# Reading mutations in a nanobody designed against a RelE/ParE toxin

The target is a type II toxin-antitoxin system RelE/ParE family toxin from Flavobacterium.

Target sequence: MEVIWTEKAEKTYSKNYEYLVENWSLTIAEKFDEEVLKTIDIISKNPHLGLYNRDFDFSSILVVKQITLFYTVVGGKILLLLFHDNRQKEVKDLF

Starting nanobody, numbered sequentially along the chain: QVQLQESGGGLVQAGGSLRLSCAASGSTSSINLMGWYRQAPGKEREFVAAIGRRGGASYADSVKGRFTISRDNAKNTVYLQMNSLKPEDTAVYYCAVKQPLKTRFNYWGQGTQVTVSS

Predicted structure:
């Protein structure tokens, strides 16, 4: 299934990546990229594996313990919505 | 297709300073991280410093407090200010860039020699 990145997904990915580079290590940031790639591959093959929220019609899946990917399926394609830092604010406040 | 050009290497006395530059050209809009690695004769290439588009930087412990990485996004250029240089800093310094979602740095420069004499 084709995967499309929204502008918000790109910006939130970059924010989390650079946070890891600055506050943790390059090695941890590289592991995050590996987990992002694995997660995208998983949902591209099995889009229903994420936790579905019927109130807002999106799905979520952990990338790493601290970061959740939100996505939706539209027109037979996967639309990446955002990479959320689980320590910041609740998902309902973002939609 | 990113091309990298290092400059600013040379010979310097211990305790001295050098400033390395690396300009990126080609498909530069997708560069996530720019950084520096170094390789001394007979040793493996080691990480020195890296900086993201938003200014988030990481340093190797051996250079922390002596080296400063900075970046000019408009010029697609990364700089390494090297102060308090020691003979053990002698190496070929390589500029590197990482595109988003690459697991490693995926474009490399040809390197510039830095030699620190005692």
């Amino acid at each position: 299934m084709e995967v499309i990145w929204t502008e918000k997904a790109e910006k939130t990915y970059s924010k989390n990546y650079e946070y890891l580079v600055e506050n943790w290590s390059l090695t941890i940031a590289e592991k995050f990229d590996e987990e992002v790639l694995k997660t995208i591959d998983i949902i591209s093959k099995n889009p229903h594996l994420g936790l579905y929220n019927r109130d807002f019609d999106f799905s979520s899946i952990l990338v790493v313990k601290q970061i959740t990917l939100f996505y939706t399926v539209v027109g037979g394609k996967i639309l990446l919505l955002l990479f959320h830092d689980n320590r910041q604010k609740e998902v309902k406040d973002l939609f | 297709q990113v091309q990298l050009q290092e400059s600013g290497g040379g010979l310097v006395q211990a305790g001295g300073s050098l400033r390395l530059s690396c300009a990126a050209s080609g498909s530069t809009s997708s560069i996530n991280l720019m950084g520096w690695y170094r390789q001394a004769p007979g040793k493996e290439r080691e990480f020195v410093a890296a900086i993201g588009r938003r200014g988030g930087a990481s340093y190797a412990d051996s250079v922390k407090g002596r080296f400063t990485i900075s970046r000019d996004n408009a010029k697609n250029t990364v700089y390494l200010q090297m102060n308090s240089l020691k003979p053990e800093d002698t190496a070929v310094y390589y500029c590197a860039v990482k595109q988003p979602l690459k697991t490693r740095f995926n474009y490399w420069g040809q390197g510039t020699q830095v030699t620190v004499s005692s």

All structures and changes in binding here come from prediction, not from measurement.

## 1. G56S/S58W

What happens when the binder's CDR2 takes G56S/S58W? The pair underperforms the starting design in silico. Neither version settles into a reliable pose, so contacts cannot explain the difference. The starting design remains the current lead.

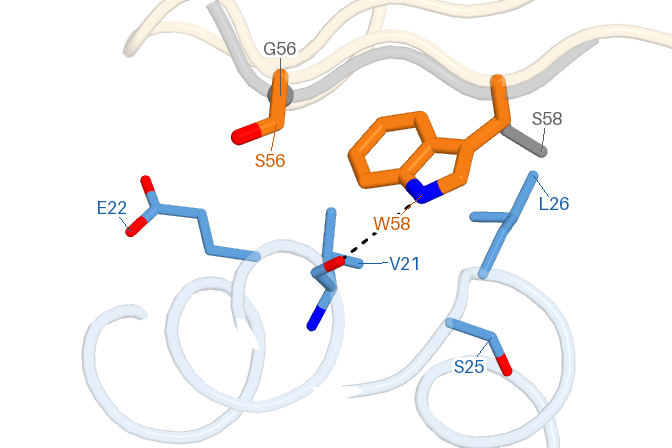
G56S/S58W near target V21, E22, S25 and L26, with the old binder laid onto the new pose, old side chains gray, new ones orange and target residues blue. Only one of the repeated predictions is pictured each time, with dashes for its possible hydrogen bonds; some don't hold up in repeat predictions, and the text doesn't count them.

## 2. G52E/L101V

How about G52E/L101V, which adds an acid to CDR2 and shortens a leucine in CDR3? This variant is predicted to bind more weakly and is dropped. Its placement is also uncertain, and neither mutation can be singled out.

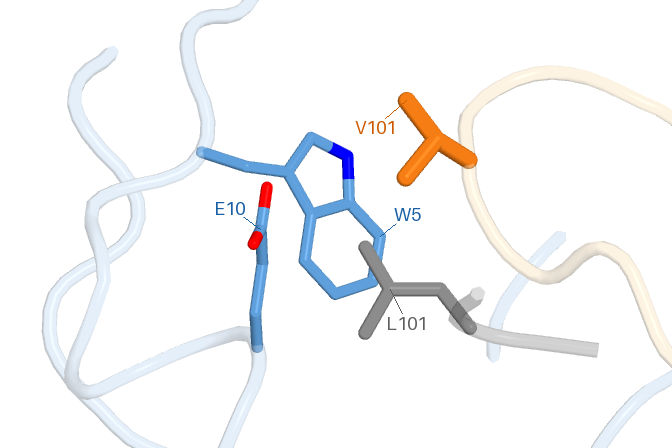
L101V near target W5 and E10, with the old binder laid onto the new pose.

## 3. K98Y

What does K98Y do in CDR3? It underperforms in silico, leaving the current lead unchanged. An aromatic ring replaces a positive charge, but without a trustworthy pose the cause stays open.

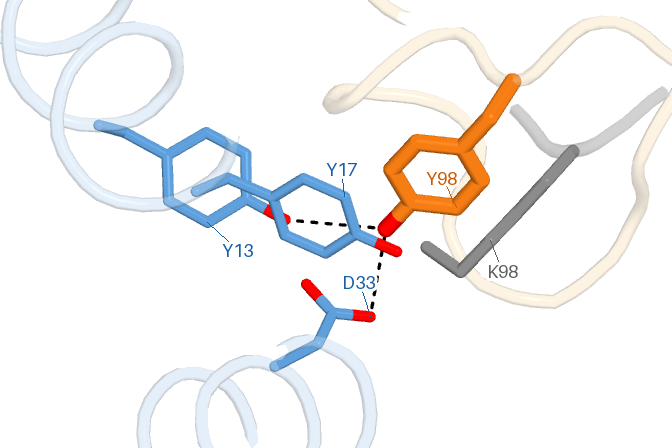
K98Y with target Y13, Y17 and D33.

## 4. T103V

And T103V, which exchanges a hydroxyl for a methyl in CDR3? It is predicted to bind far more tightly and becomes the current lead.

A well-defined pose now appears. Binder V103 rests against the target's helical E30, D33 and E34, with a backbone hydrogen bond to D33. Threonine and valine have nearly the same shape, so the likely lesson is that this spot prefers a nonpolar surface. Even acidic residues offer carbon atoms to lean against.

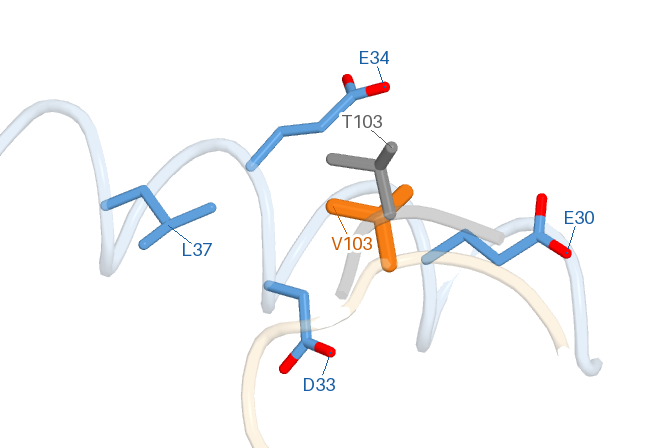
T103V with target E30, D33, E34 and L37.

## 5. G52V

What comes of giving CDR2 a side chain through G52V? The variant performs about the same in silico and is not kept.

Glycine only grazes target E18, whereas valine nestles against E18 and V21. Binder R54 gains salt bridges to target E18 and E22, and binder R104 to target E30. However, binder N32 loses its hydrogen bond to target Y13, binder R53 its backbone bond to target E18, and binder R54 its contact with target K15. Gains and losses may simply cancel.

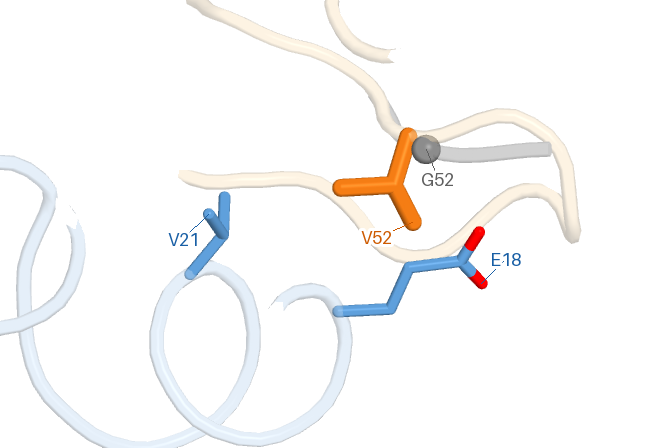
G52V with target E18 and V21.

## 6. L33I/V103Y

How does the binder respond to L33I in CDR1 with V103Y in CDR3? It is predicted to bind far more weakly, and the pair is discarded.

In the current lead, binder L33 lies against target Y17 and V21, and binder V103 against target E30, D33 and E34. Now no dependable pose remains. Isoleucine branches nearer the backbone and tyrosine is much bulkier than valine, so either could spoil the fit.

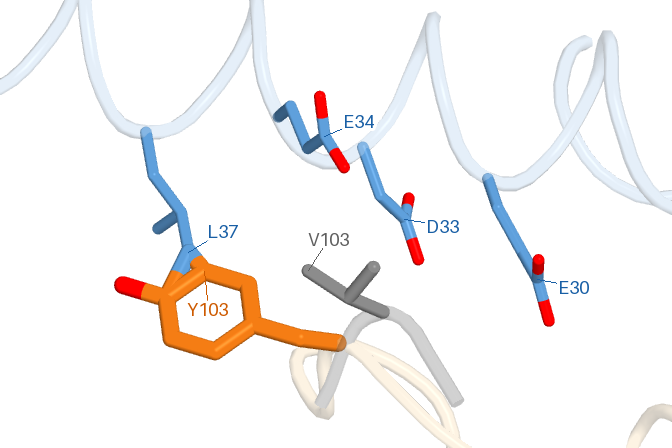
V103Y with target E30, D33, E34 and L37.

## 7. N32Q/R104K

What about two conservative swaps, N32Q in CDR1 and R104K in CDR3? Together they outperform the current lead in silico and replace it.

Like asparagine, binder Q32 hydrogen-bonds to target Y13 and touches Y17. Binder R104 forms a salt bridge with target E34, whereas K104 lies along E30 and pairs with that acid instead. Binder K98 loses a hydrogen bond to target Y13. The lysine's added packing may help, but the two mutations share the credit.

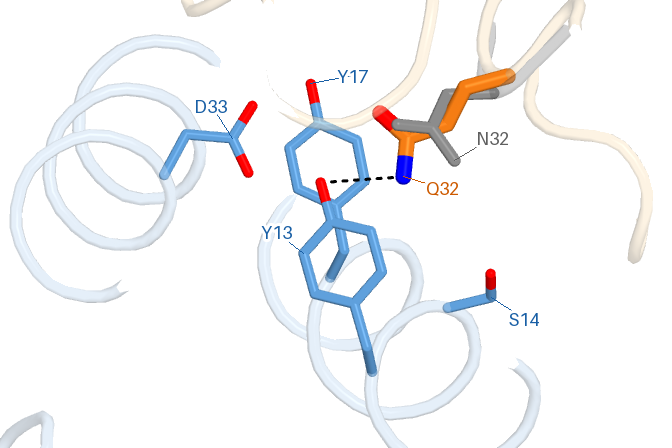
N32Q with target Y13, S14, Y17 and D33.

## 8. A57K

What does a positive charge in CDR2, A57K, bring? Predicted binding is essentially unchanged, so alanine stays. Both side chains merely brush target V21 and E22, and the lysine forms no salt bridge. Binder V103 loses its backbone bond to target D33, at no evident cost.

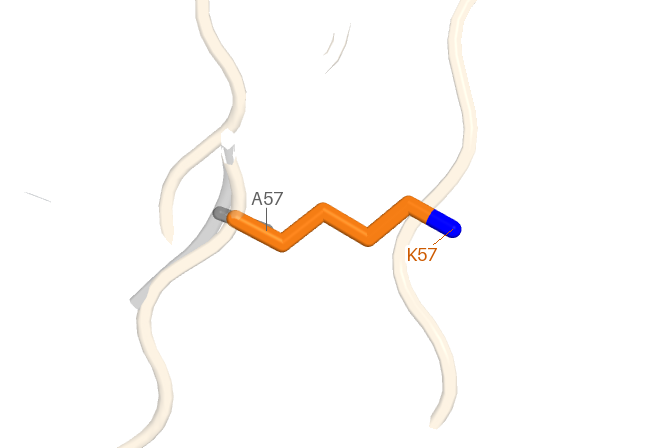
A57K, with no target residue close enough to be drawn.

## 9. Q32E/K104R

Suppose we make Q32E/K104R: what follows? The variant underperforms in silico and is set aside.

Binder E32 still touches target Y17, but its hydrogen bond moves from Y13 to S14, and its negative charge sits near target E18. Binder R104 leaves target E30 for a salt bridge with E34. Charge repulsion and the lost lysine packing are both plausible causes.

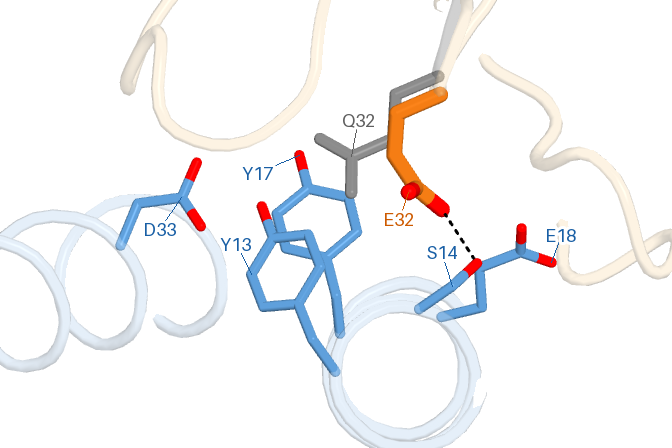
Q32E with target Y13, S14, Y17, E18 and D33.

## 10. G55K

What does lysine do elsewhere in CDR2, as G55K? It ties with the current lead in silico and is not adopted. Neither glycine nor lysine holds a lasting contact with the target here, so the charge probably has no partner.

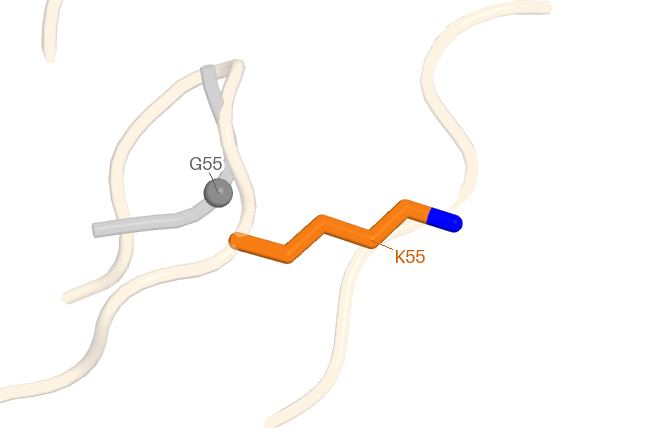
G55K, with no target residue close enough to be drawn.

## 11. R54L/F105H

How does R54L in CDR2 fare alongside F105H in CDR3? The pair is predicted to bind more weakly, so the current lead stands.

Binder L54 keeps arginine's contact and backbone bond with target E18 and adds contact with S14, while binder G55 gains a backbone bond to target E18. But binder F105 sits against target L26, which H105 hardly reaches. Losing that hydrophobic contact may outweigh the gains, although removing a positive charge near an acid could also matter.

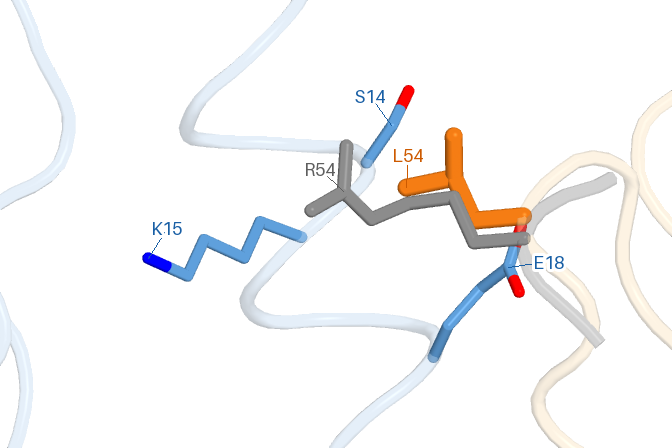
R54L with target S14, K15 and E18.

## 12. L33V

What if L33V takes a single carbon out of CDR1? It underperforms in silico by a wide margin, and leucine stays.

Binder L33 spans target Y17 and V21, while valine reaches only Y17. Binder V103 also loses contact with target E30. Because this mutation comes alone, it is good evidence that leucine matters here, probably for its reach along the target helix.

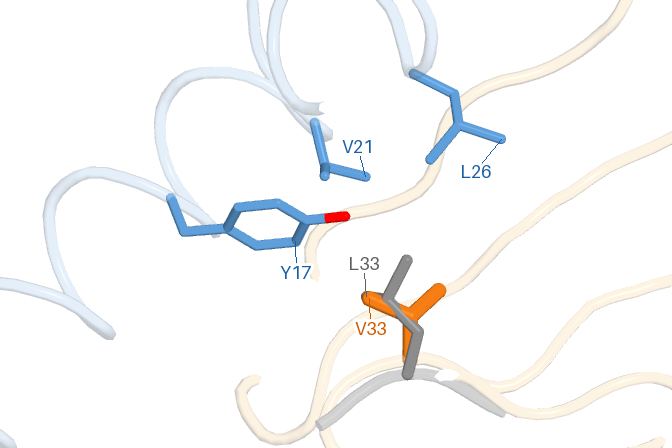
L33V with target Y17, V21 and L26.

## 13. P100L/L101Y

What do larger CDR3 side chains, P100L/L101Y, achieve? The design is predicted to bind far more weakly and is not kept.

Binder L101 fits among target W5, on a strand, and the helical Y13, V36 and L37, with a backbone bond to Y13. Tyrosine retains only W5. Binder L33, V103 and K104 also lose, respectively, contact with target V21, the backbone bond to D33 and packing against E30.

There are gains: binder L100 presses against target Y13, which proline only skims, binder R54 meets target S14, and binder G55 bonds to target E18. Tyrosine may fit the hydrophobic patch poorly, or the loop may need proline's rigidity.

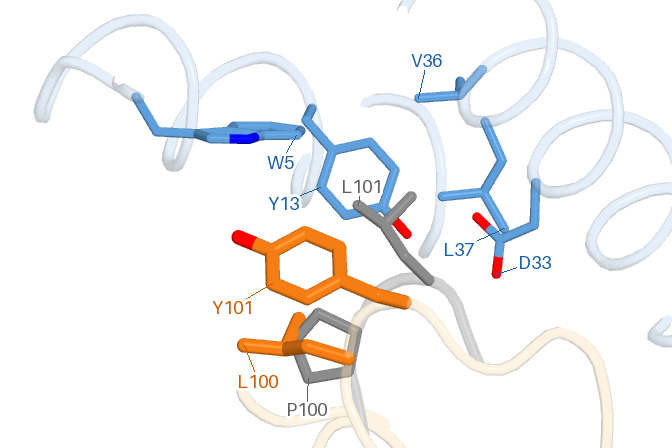
P100L/L101Y with target W5, Y13, D33, V36 and L37.

## 14. R53Q/K98H

What is the effect of replacing two basic residues, with R53Q in CDR2 and K98H in CDR3? The variant strongly underperforms in silico and is dropped.

Binder Q53 preserves the backbone bond to target E18, and binder Q32 gains contact with target S14. Binder H98 still lies against target Y17, but lysine's salt bridge to D33 gives way to hydrogen bonds with Y17 and D33. Histidine is shorter and mostly neutral, making the lost charge pair the likelier, though unproven, cause.

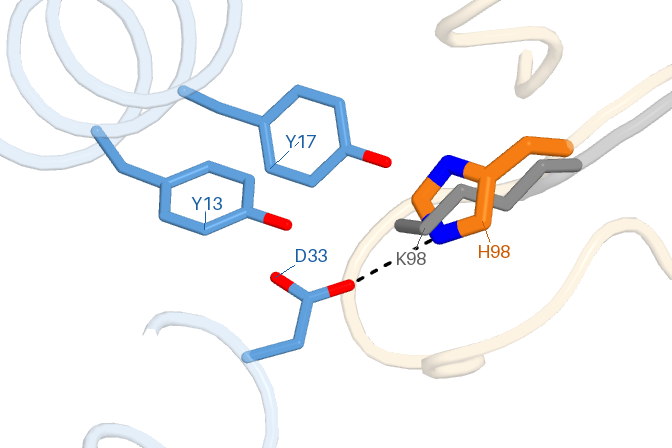
K98H with target Y13, Y17 and D33.

## 15. S58L/L101F

Where does S58L in CDR2 with L101F in CDR3 take us? Predicted binding is far weaker, and the current lead holds.

Beforehand, binder S58 touches target V21 and binder L101 fills the patch between target W5, Y13, V36 and L37. Afterwards the binder cannot be placed with confidence. Hydrophobicity alone seems insufficient, although either larger side chain could be responsible.

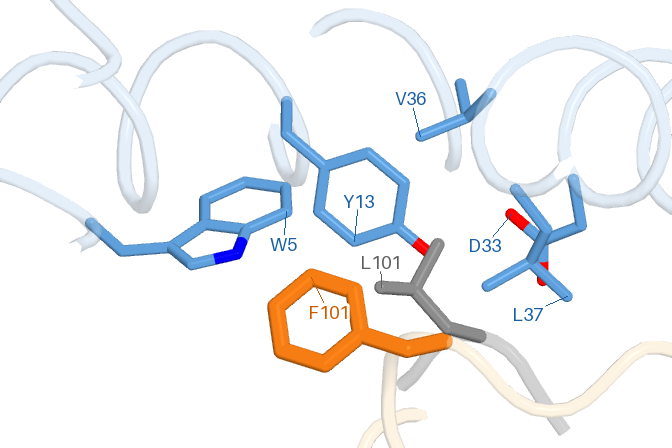
L101F with target W5, Y13, D33, V36 and L37.

## 16. R53E/K102R

What about a charge reversal in CDR2, R53E, with K102R in CDR3? This pair is predicted to bind more tightly and becomes the current lead.

Binder E53 keeps the backbone bond to target E18, and binder R102, like lysine, scarcely meets target D33. Binder R54 gains contact with target S14, and binder G55 a backbone bond to target E18. CDR2 may sit more snugly, but those same gains appear in round 13, so contacts do not fully explain the result.

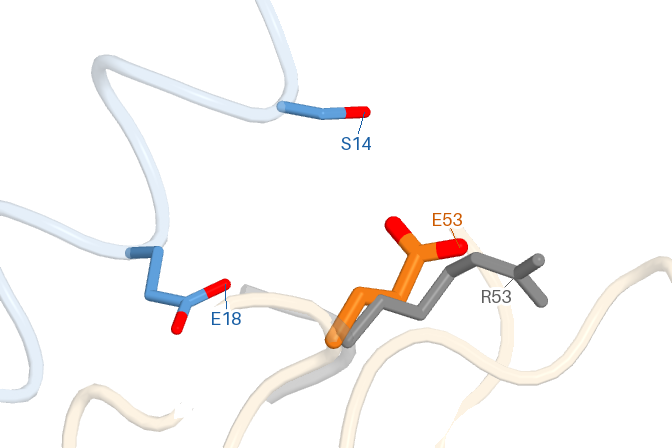
R53E with target S14 and E18.

## What does this target want from a binder?

The best design carries N32Q/R53E/K102R/T103V/R104K. It has a confidently modelled interface and is predicted to bind far more tightly than the starting nanobody.

Final sequence: QVQLQESGGGLVQAGGSLRLSCAASGSTSSIQLMGWYRQAPGKEREFVAAIGERGGASYADSVKGRFTISRDNAKNTVYLQMNSLKPEDTAVYYCAVKQPLRVKFNYWGQGTQVTVSS

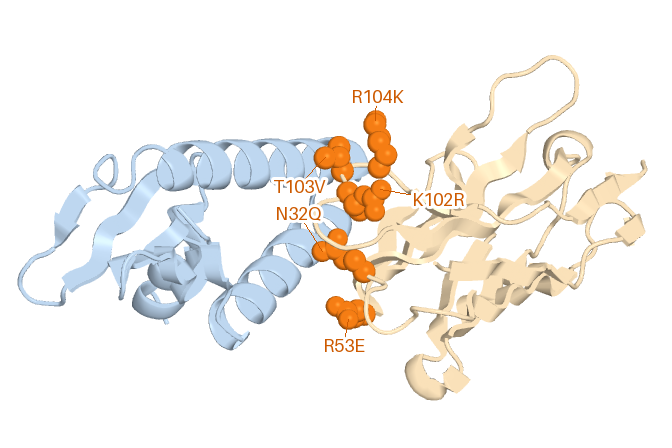
The final complex, with the target pale blue, the binder pale orange and side chains that differ from the start as orange spheres.

The predictions favor nonpolar side chains of well-matched size. Binder V103 lies against target E30, D33 and E34, binder L33 spans target Y17 and V21, and binder L101 fits among target W5, Y13, V36 and L37. Binder F105 and framework F47 cover target L26, while the small binder S58 meets target V21.

They also favor polar groups with definite partners: lysines at binder positions 98 and 104 for target D33 and E30, and a neutral amide, binder Q32, for target Y13. Binder residues 53 to 56 hold target E18 through backbone hydrogen bonds, and position 53 tolerates either charge.

The clearest thing to avoid is shortening binder L33. Designs with aromatics at binder 101 or 103, an acid at 32, or histidine at 98 or 105 also fare worse in silico, though each carries a second mutation. Lysines at binder 55 or 57, which find no charged partner, bring no predicted benefit.